Shaping an Antibody Fv to a Helix and Loop of a Chemotaxis Protein

A surface that mixes hydrophobic side chains with charged groups and exposed backbone poses a chemical problem: a binder must cover the greasy parts while compensating any polar group it takes out of water. Our target, a chemotaxis protein from Enterobacteriaceae, presents such a site along its helices and connecting loops.

The target sequence is: MEFGTWIKKRIAGEEVTLGVPREKQNLNGLILEEAIAFHIAWRERWLTALRENKGHEFDVTQVSSDAVCQVGKWIYNEGATLANHPEYEHFRILHAKFHQCAGKIVALHQKGHFLDAFAAVSNDLMPLSEEVGLSLGALLEASQR

The starting antibody Fv is: VH: QVQLQESGPGLVKPSETLSLTCTVSGFSNSKLPSHWVRQAPGKGLEWLGVIFHLGTTFYNTPFTSRLTISVDTSKNQFSLKLSSVTAADTAVYYCARSDQRGILHWGQGTLVTVSS VL: EIVLTQSPDFQSVTPKEKVTITCRASQSVIDGLHWYQQKPDQSPKLLIKHADELVSGIPSRFSGSGSGTDFTLTINSLEAEDAATYYCQQNRSSSPTFGQGTKLEIK

Computed backbone of the complex, before any changes:
């Protein structure tokens, strides 16, 4: 089964099943399907709030942090034992870039730059969201070698 | 050197669907947001909606039930469909593209008249 | 919905005069307000972005100011080619809106 194909479809919003047993997608306590679902839920929660003109409800510093969300907590705790894999640092960097991008978008929205914020969602955030998912899949595959 | 050109029927009957296409030519960044704006005769500008290159749309609130904006990247086109039209939808329709700082590239506009 | 109200609706002006056009938002748009010029039978043209940033290629006689709910477009020495209709636009909400327009004519 190719994780990459499933990840691309899932990140894009398709309701597809991976069809892989839980034990074969476990990455030091992080289950791939659950991690991708958490990532999508986090992304959509604040994007929905921005569509409803509620950007002021978010703290740019907290949104920008790669250590506060559930995946970020895993990265700096249980996931850190995977640091011998180059795929770990690659995933960590992309995840950090995704959060930095999200923070910039929230800041744009708070400044009243609504269309600029959603242009950055399309041009920057969504491609990074896909890269985050794919890099996590690559780390899982590397951990099973 | 980007050019935008609206095309479609100039006359549409009430209750039918208004359908327009914007063709983008010249050098074009396919990632720019694409807009539809209209102007009723003698009236001001009315923003209708925008589509981003990955398909996300935003519609002006009065149009959310009637308006569909779509993109065909293989043809360098984006389209407008407005259903259940009335005489109040008679206007010049502009397609446009924005960068991060505003709507910079406008088509020349096409008049659509809604009449029996 | 954020409503933009321009003032005046119409003004007959003499060349070389200073002209001021105002735009008031029904709620704060911070600095998410833009100014457009539309000459008869032409497409709109962006003049000022984000309240006060002059677009490249626009004459320096045009300037913008304001934040929050009250915004101003100023033409410091009117030229004959500035006869046009001017619109403000906000992009603070999911439904960006235009003001009703201000028409300038030369006396």
């Amino acid at each position: 089964m190719e994780f990459g194909t499933w990840i691309k479809k899932r990140i894009a919003g398709e309701e597809v099943t991976l069809g892989v047993p839980r034990e074969k997608q476990n990455l030091n306590g992080l289950i791939l399907e659950e991690a991708i679902a958490f990532h999508i839920a986090w992304r959509e929660r604040w994007l929905t709030a921005l569509r409803e003109n509620k950007g002021h409800e978010f703290d740019v510093t907290q949104v920008s942090s790669d250590a506060v969300c559930q995946v970020g907590k895993w990265i700096y705790n249980e996931g850190a034992t995977l640091a011998n894999h180059p795929e770990y640092e690659h995933f960590r960097i992309l995840h950090a870039k995704f959060h930095q991008c999200a923070g910039k978008i929230v800041a744009l929205h708070q400044k009243g730059h609504f269309l600029d914020a959603f242009a950055a969602v399309s041009n920057d955030l969504m491609p990074l969201s896909e890269e985050v998912g794919l890099s996590l899949g690559a780390l899982l595959e590397a951990s099973q070698r | 050197q980007v050019q935008l050109q609206e095309s479609g029927p100039g006359l549409v009957k009430p209750s039918e669907t208004l359908s327009l296409t914007c063709t983008v030519s010249g050098f074009s960044n396919s990632k720019l947001p694409s807009h539809w704006v209209r102007q009723a005769p003698g009236k001001g500008l009315e923003w209708l909606g925008v589509i981003f290159h990955l398909g996300t749309t935003f519609y002006n609130t009065p149009f959310t039930s009637r308006l569909t904006i779509s993109v065909d990247t293989s043809k360098n086109q984006f389209s407008l469909k407005l259903s259940s039209v009335t005489a109040a939808d008679t206007a010049v329709y502009y397609c446009a593209r924005s960068d991060q700082r505003g709507i910079l590239h406008w088509g020349q506009g096409t008049l659509v008249t809604v009449s029996s | 919905e954020i409503v933009l109200t321009q003032s005046p609706d119409f003004q007959s002006v003499t060349p070389k005069e200073k002209v001021t056009i105002t735009c008031r938002a029904s709620q704060s748009v911070i600095d998410g307000l833009h100014w457009y010029q539309q000459k008869p039978d032409q497409s709109p043209k962006l003049l000022i972005k984000h309240a006060d940033e002059l677009v490249s290629g626009i004459p320096s006689r045009f300037s913008g100011s304001g934040s929050g709910t009250d915004f101003t477009l100023t033409i410091n020495s009117l030229e004959a080619e500035d006869a046009a209709t001017y619109y403000c636009q906000q992009n603070r909400s999911s439904s960006p809106t235009f003001g009703q327009g201000t028409k300038l004519e030369i006396k």

All structures and binding effects here are computed, and none is measured. Binder residues carry HC for the heavy chain or LC for the light chain, and unprefixed residues belong to the target. Numbering runs sequentially along each chain. Each step is compared with the baseline, the best design so far.

Step 1 changes LC glycine 32 to phenylalanine and LC serine 93 to arginine. The glycine grazes Lys111, Gly112 and His113, and the serine grazes Phe114. Following these substitutions, the binder is predicted to bind far less tightly. No reliable pose emerges. A ring may not fit so near the target loop, but the arginine could also be responsible.

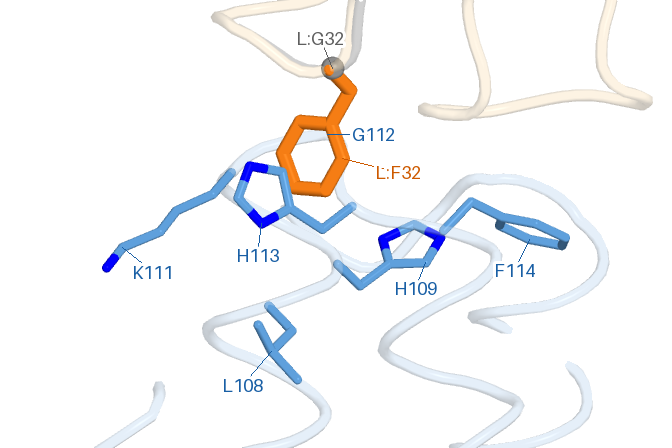
LC glycine 32 to phenylalanine is overlaid on the baseline pose near Lys111, Gly112 and His113, with the old residue gray, the new orange and the target blue. Each close-up shows one of several predicted models, with close polar atoms joined by dashes; a bond that most other predictions lack is treated as absent in the text.

Step 2 changes HC phenylalanine 52 to asparagine and LC aspartate 31 to glycine. The ring rests against Phe118 and Ala119, while the aspartate touches and hydrogen-bonds to His113. If both are replaced, the binder is expected to bind far worse. The model cannot place this variant with confidence. Losing hydrophobic cover, a polar anchor, or both could account for that.

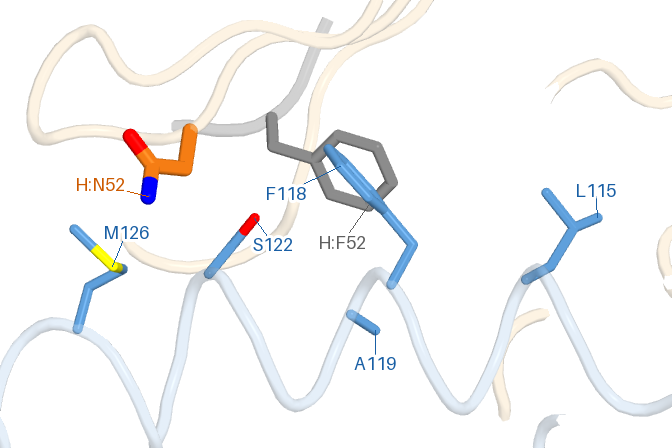
HC phenylalanine 52 to asparagine is shown with Leu115, Phe118 and Ala119.

Step 3 changes LC asparagine 91 to glycine and LC serine 94 to leucine. The asparagine contacts His113 and Leu115 and shares a backbone hydrogen bond with Phe114, which the serine also touches. Predicted affinity is about level, so the starting design remains the baseline. The glycine only brushes Gly112 and Phe114, whereas the leucine reaches Arg51, Glu52 and Phe114. A loss and a gain may be cancelling.

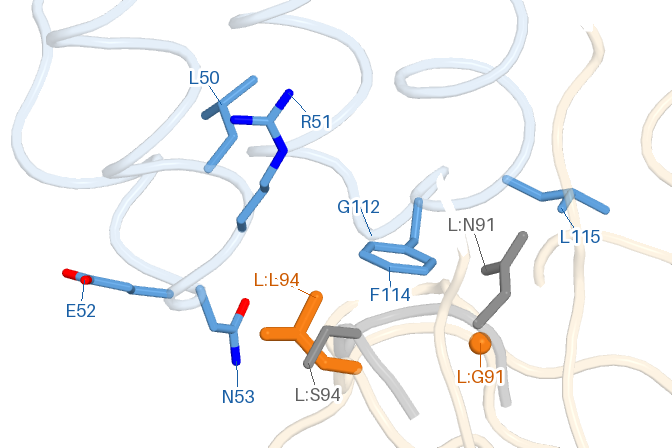
LC asparagine 91 to glycine and LC serine 94 to leucine appear with Arg51, Glu52, Phe114 and Leu115.

Step 4 changes HC histidine 53 to serine. The histidine lies against Ser122 and Asn123 and hydrogen-bonds to the latter. This seems to help modelled binding, and the variant becomes the baseline. Serine keeps the bond, and the HC Lys31 backbone gains one to Asn123, although LC Asn91 loses contact with His113. The smaller side chain probably lets the heavy-chain loops settle around Asn123.

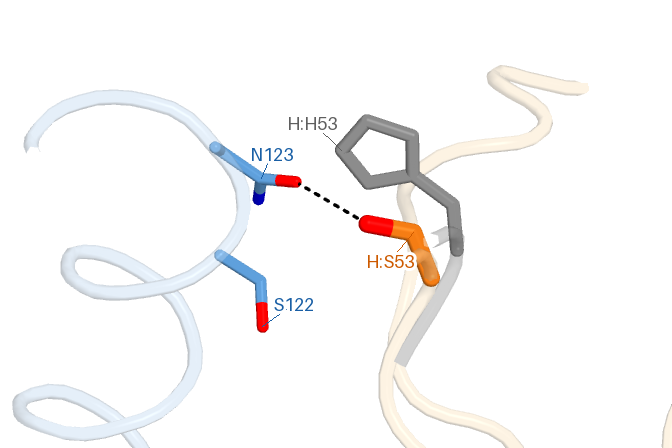
HC histidine 53 to serine is shown beside Ser122 and Asn123.

Step 5 changes HC lysine 31 to arginine, at the CDR-H1 residue that now touches Asn123 and bonds to it through its own backbone. The computed consequence for complex formation is a loss. Arginine still touches Asn123 but bonds to that residue's backbone instead. Contacts also appear between HC Phe52 and Ser122 and between LC Ser94 and Arg51, so the contacts do not readily explain the decline.

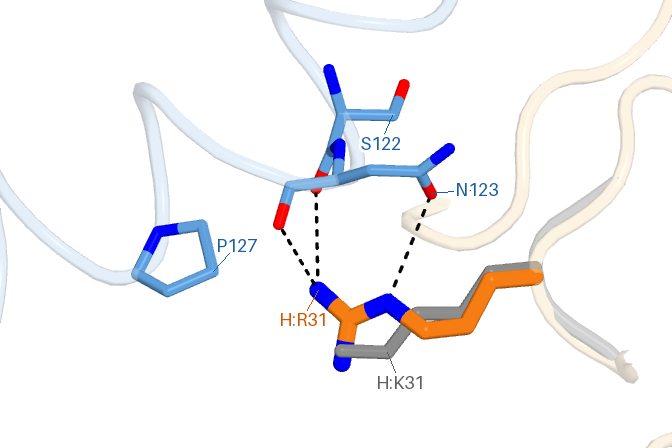
HC lysine 31 to arginine is shown with Ser122, Asn123 and Pro127.

Step 6 changes HC arginine 101 to glycine and LC proline 96 to phenylalanine. Both sit in the third CDR of their chains, without lasting target contact. Following these substitutions, the binder is predicted to bind far more tightly, and both carry forward. The glycine backbone bonds to Asp116, the new ring covers Phe114 and Leu115, and HC Phe52 also reaches Leu115. These gains apparently outweigh lost bonds from LC Asn91 and LC Arg92 to the target backbone, though neither substitution can be credited alone.

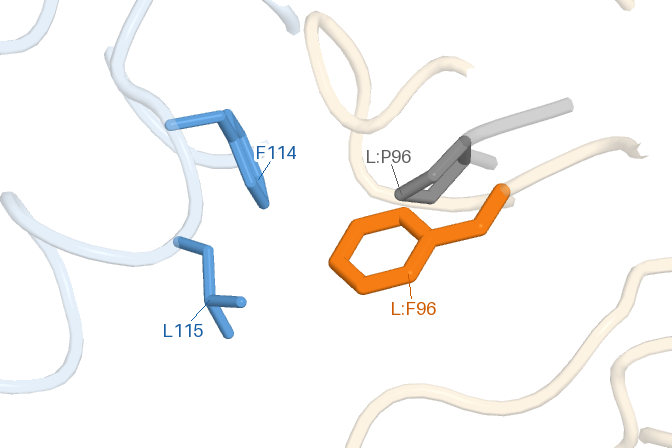
LC proline 96 to phenylalanine is shown beside Phe114 and Leu115.

Step 7 changes LC isoleucine 30, which leans on Lys111 and Gly112, to glutamate. If this substitution is made, the binder is expected to bind about equally well, and the baseline stands. Glutamate retains only the Lys111 contact, and LC Arg92 loses its bond to Asn53. Placing an acid beside a lysine evidently need not bring a net benefit.

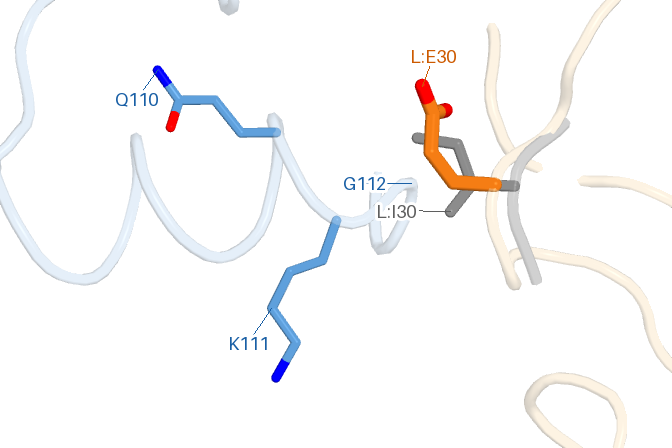
LC isoleucine 30 to glutamate is shown with Gln110, Lys111 and Gly112.

Step 8 pairs LC isoleucine 30 to glutamate with LC asparagine 91 to glutamate. The isoleucine touches Lys111 and Gly112, and the asparagine now touches only Leu115. The variant shows a predicted affinity gain, and both substitutions enter the baseline. LC Glu30 keeps the isoleucine's contacts. LC Glu91 lies along His113, Phe114 and Leu115, bonding to the backbone of the last two. The backbones of LC Asp31 and LC Ser94 gain bonds to Lys111 and Asn53 respectively, while LC Arg92 loosens its hold. Since LC Glu30 alone is neutral, LC Glu91 is the likely contributor, its carboxylate suiting the free backbone amides at the start of a helix.

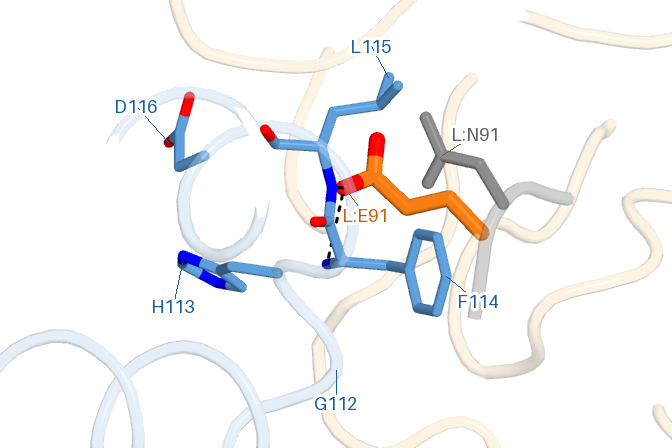
LC asparagine 91 to glutamate is shown with His113, Phe114 and Leu115.

Step 9 changes LC glycine 32, in faint contact with Lys111 and Gly112, to serine. This seems to hurt modelled binding. Serine bonds to the Gly112 backbone, but LC Glu30 loses its Lys111 contact, LC Asp31 its Lys111 bond, and LC Glu91 its His113 contact. Even a small side chain may displace its neighbours at a cost one hydrogen bond cannot repay.

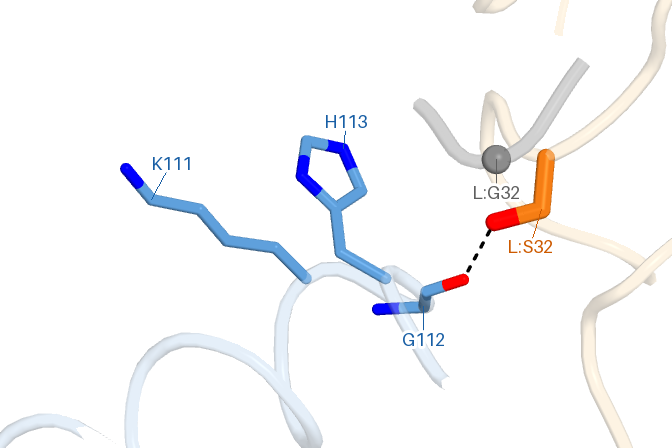
LC glycine 32 to serine is shown with Lys111, Gly112 and His113.

Step 10 changes HC proline 33 to tyrosine and HC phenylalanine 58 to tryptophan. The proline touches Leu115, and the phenylalanine meets Arg51, Phe114 and Phe118. The computed consequence is a large loss of binding. Tyrosine keeps Leu115, adds Ala119 and bonds to Asp116, but tryptophan gives up Arg51. LC Glu91 and LC Ser94 no longer pack against Phe114, and the serine loses its Asn53 bond. The added bulk may lever CDR-L3 away.

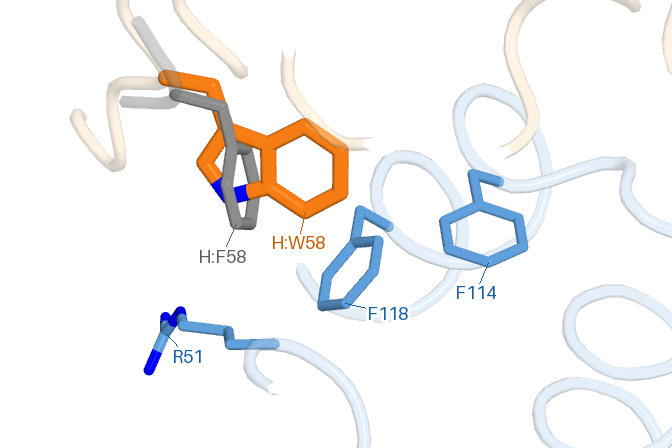
HC phenylalanine 58 to tryptophan is shown with Arg51, Phe114 and Phe118.

Step 11 changes HC leucine 54, which rests on Ser122 and Met126, to serine. Following this substitution, the binder is predicted to bind about as tightly as the baseline, so leucine stays. Serine loses Met126 but touches and hydrogen-bonds to Ser122, plausibly an even trade.

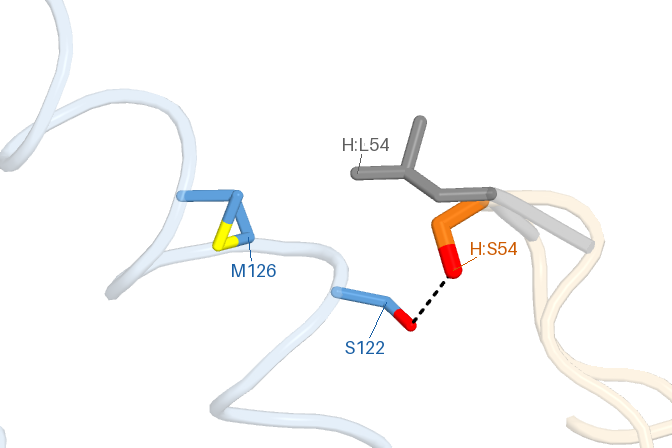
HC leucine 54 to serine is shown beside Ser122 and Met126.

Step 12 changes HC leucine 54 to phenylalanine and LC arginine 92 to leucine. The old leucine contacts Ser122 and Met126, while the arginine skims Asn53, His109, Gly112 and Phe114. If both substitutions are made, the binder is expected to bind far worse. Both positions keep their partners, and only the bond from LC Ser94 to Asn53 disappears, which hardly explains so large a drop.

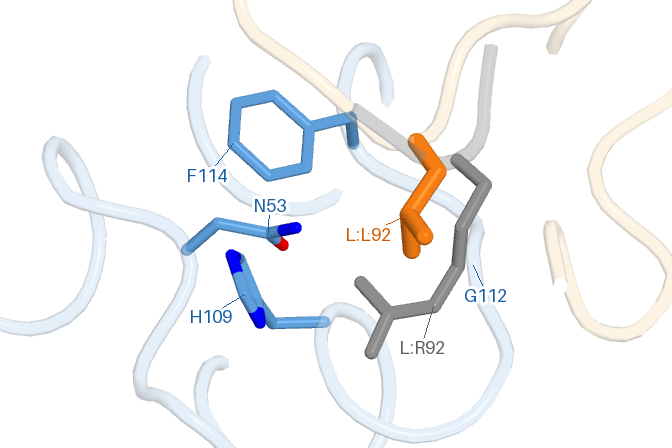
LC arginine 92 to leucine is shown with Asn53, His109, Gly112 and Phe114.

Step 13 changes LC glycine 32 to aspartate and LC histidine 50 to asparagine. The glycine grazes Lys111 and Gly112, and the histidine lies against His113. Predicted affinity falls sharply, and no dependable pose is found. Crowding at LC position 32 would fit steps 1 and 9, though removing the histidine ring may matter too.

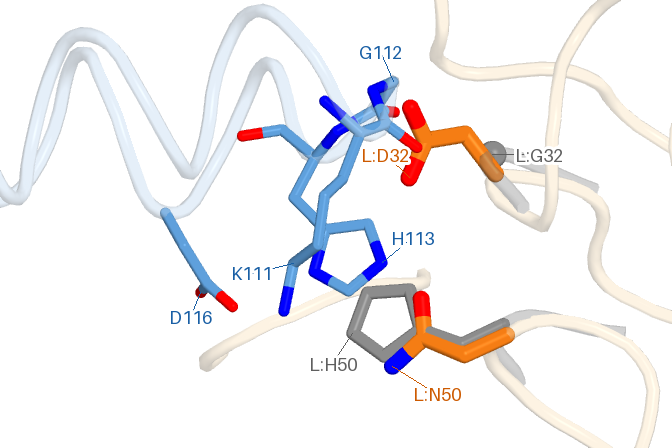
LC glycine 32 to aspartate and LC histidine 50 to asparagine are overlaid on the baseline pose near Lys111, Gly112, His113 and Asp116.

Step 14 changes HC leucine 54 to tyrosine and HC glycine 101 to serine. The leucine touches Ser122 and Met126, and the glycine backbone bonds to Asp116. The pair seems to hurt modelled binding greatly. Those contacts all persist, and serine even adds a bond to Asp116, so contacts offer no explanation. The ring may fit poorly, or CDR-H3 may need glycine's backbone freedom.

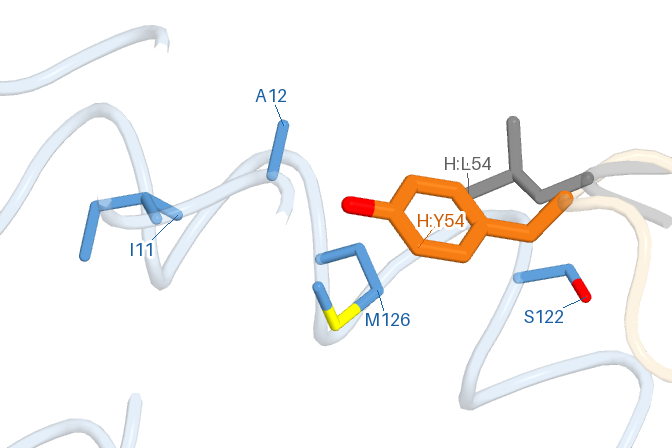
HC leucine 54 to tyrosine is shown with Ile11, Ala12, Ser122 and Met126.

The best design in the series comes from step 8 and is predicted to bind far better than the start. It carries HC Ser53, HC Gly101, LC Glu30, LC Glu91 and LC Phe96.

Its sequence is: VH: QVQLQESGPGLVKPSETLSLTCTVSGFSNSKLPSHWVRQAPGKGLEWLGVIFSLGTTFYNTPFTSRLTISVDTSKNQFSLKLSSVTAADTAVYYCARSDQGGILHWGQGTLVTVSS VL: EIVLTQSPDFQSVTPKEKVTITCRASQSVEDGLHWYQQKPDQSPKLLIKHADELVSGIPSRFSGSGSGTDFTLTINSLEAEDAATYYCQQERSSSFTFGQGTKLEIK

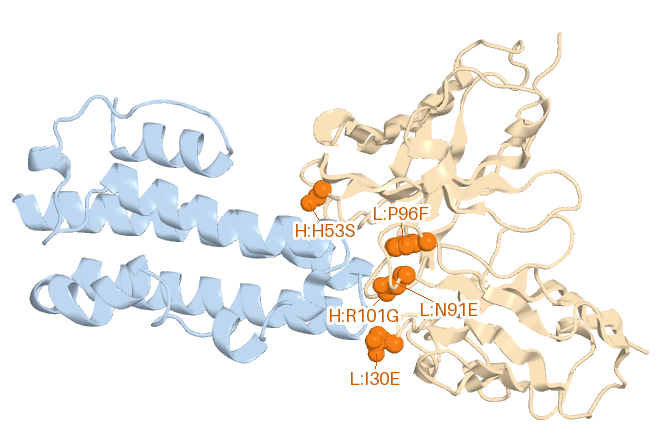
The whole complex shows the target in pale blue and the binder in pale orange, with side chains that differ from the start as orange spheres.

The predictions favor a binder that covers Phe114, Leu115 and Phe118 with phenylalanines at HC 52, HC 58 and LC 96, supported by HC Pro33 and HC His35, with LC His50 against His113. Around that core they favor glutamate at LC 91 for the helix backbone, a small polar residue at HC 53 for Asn123, lysine over arginine at HC 31, and glycine at HC 101 facing Asp116, although several of these preferences rest on paired substitutions. LC 30 accepts isoleucine or glutamate, and HC 54 accepts leucine or serine. The predictions argue against adding a side chain at LC 32 and, less certainly, against aromatic rings at HC 54, extra bulk at HC 33 and HC 58, and leucine at LC 92.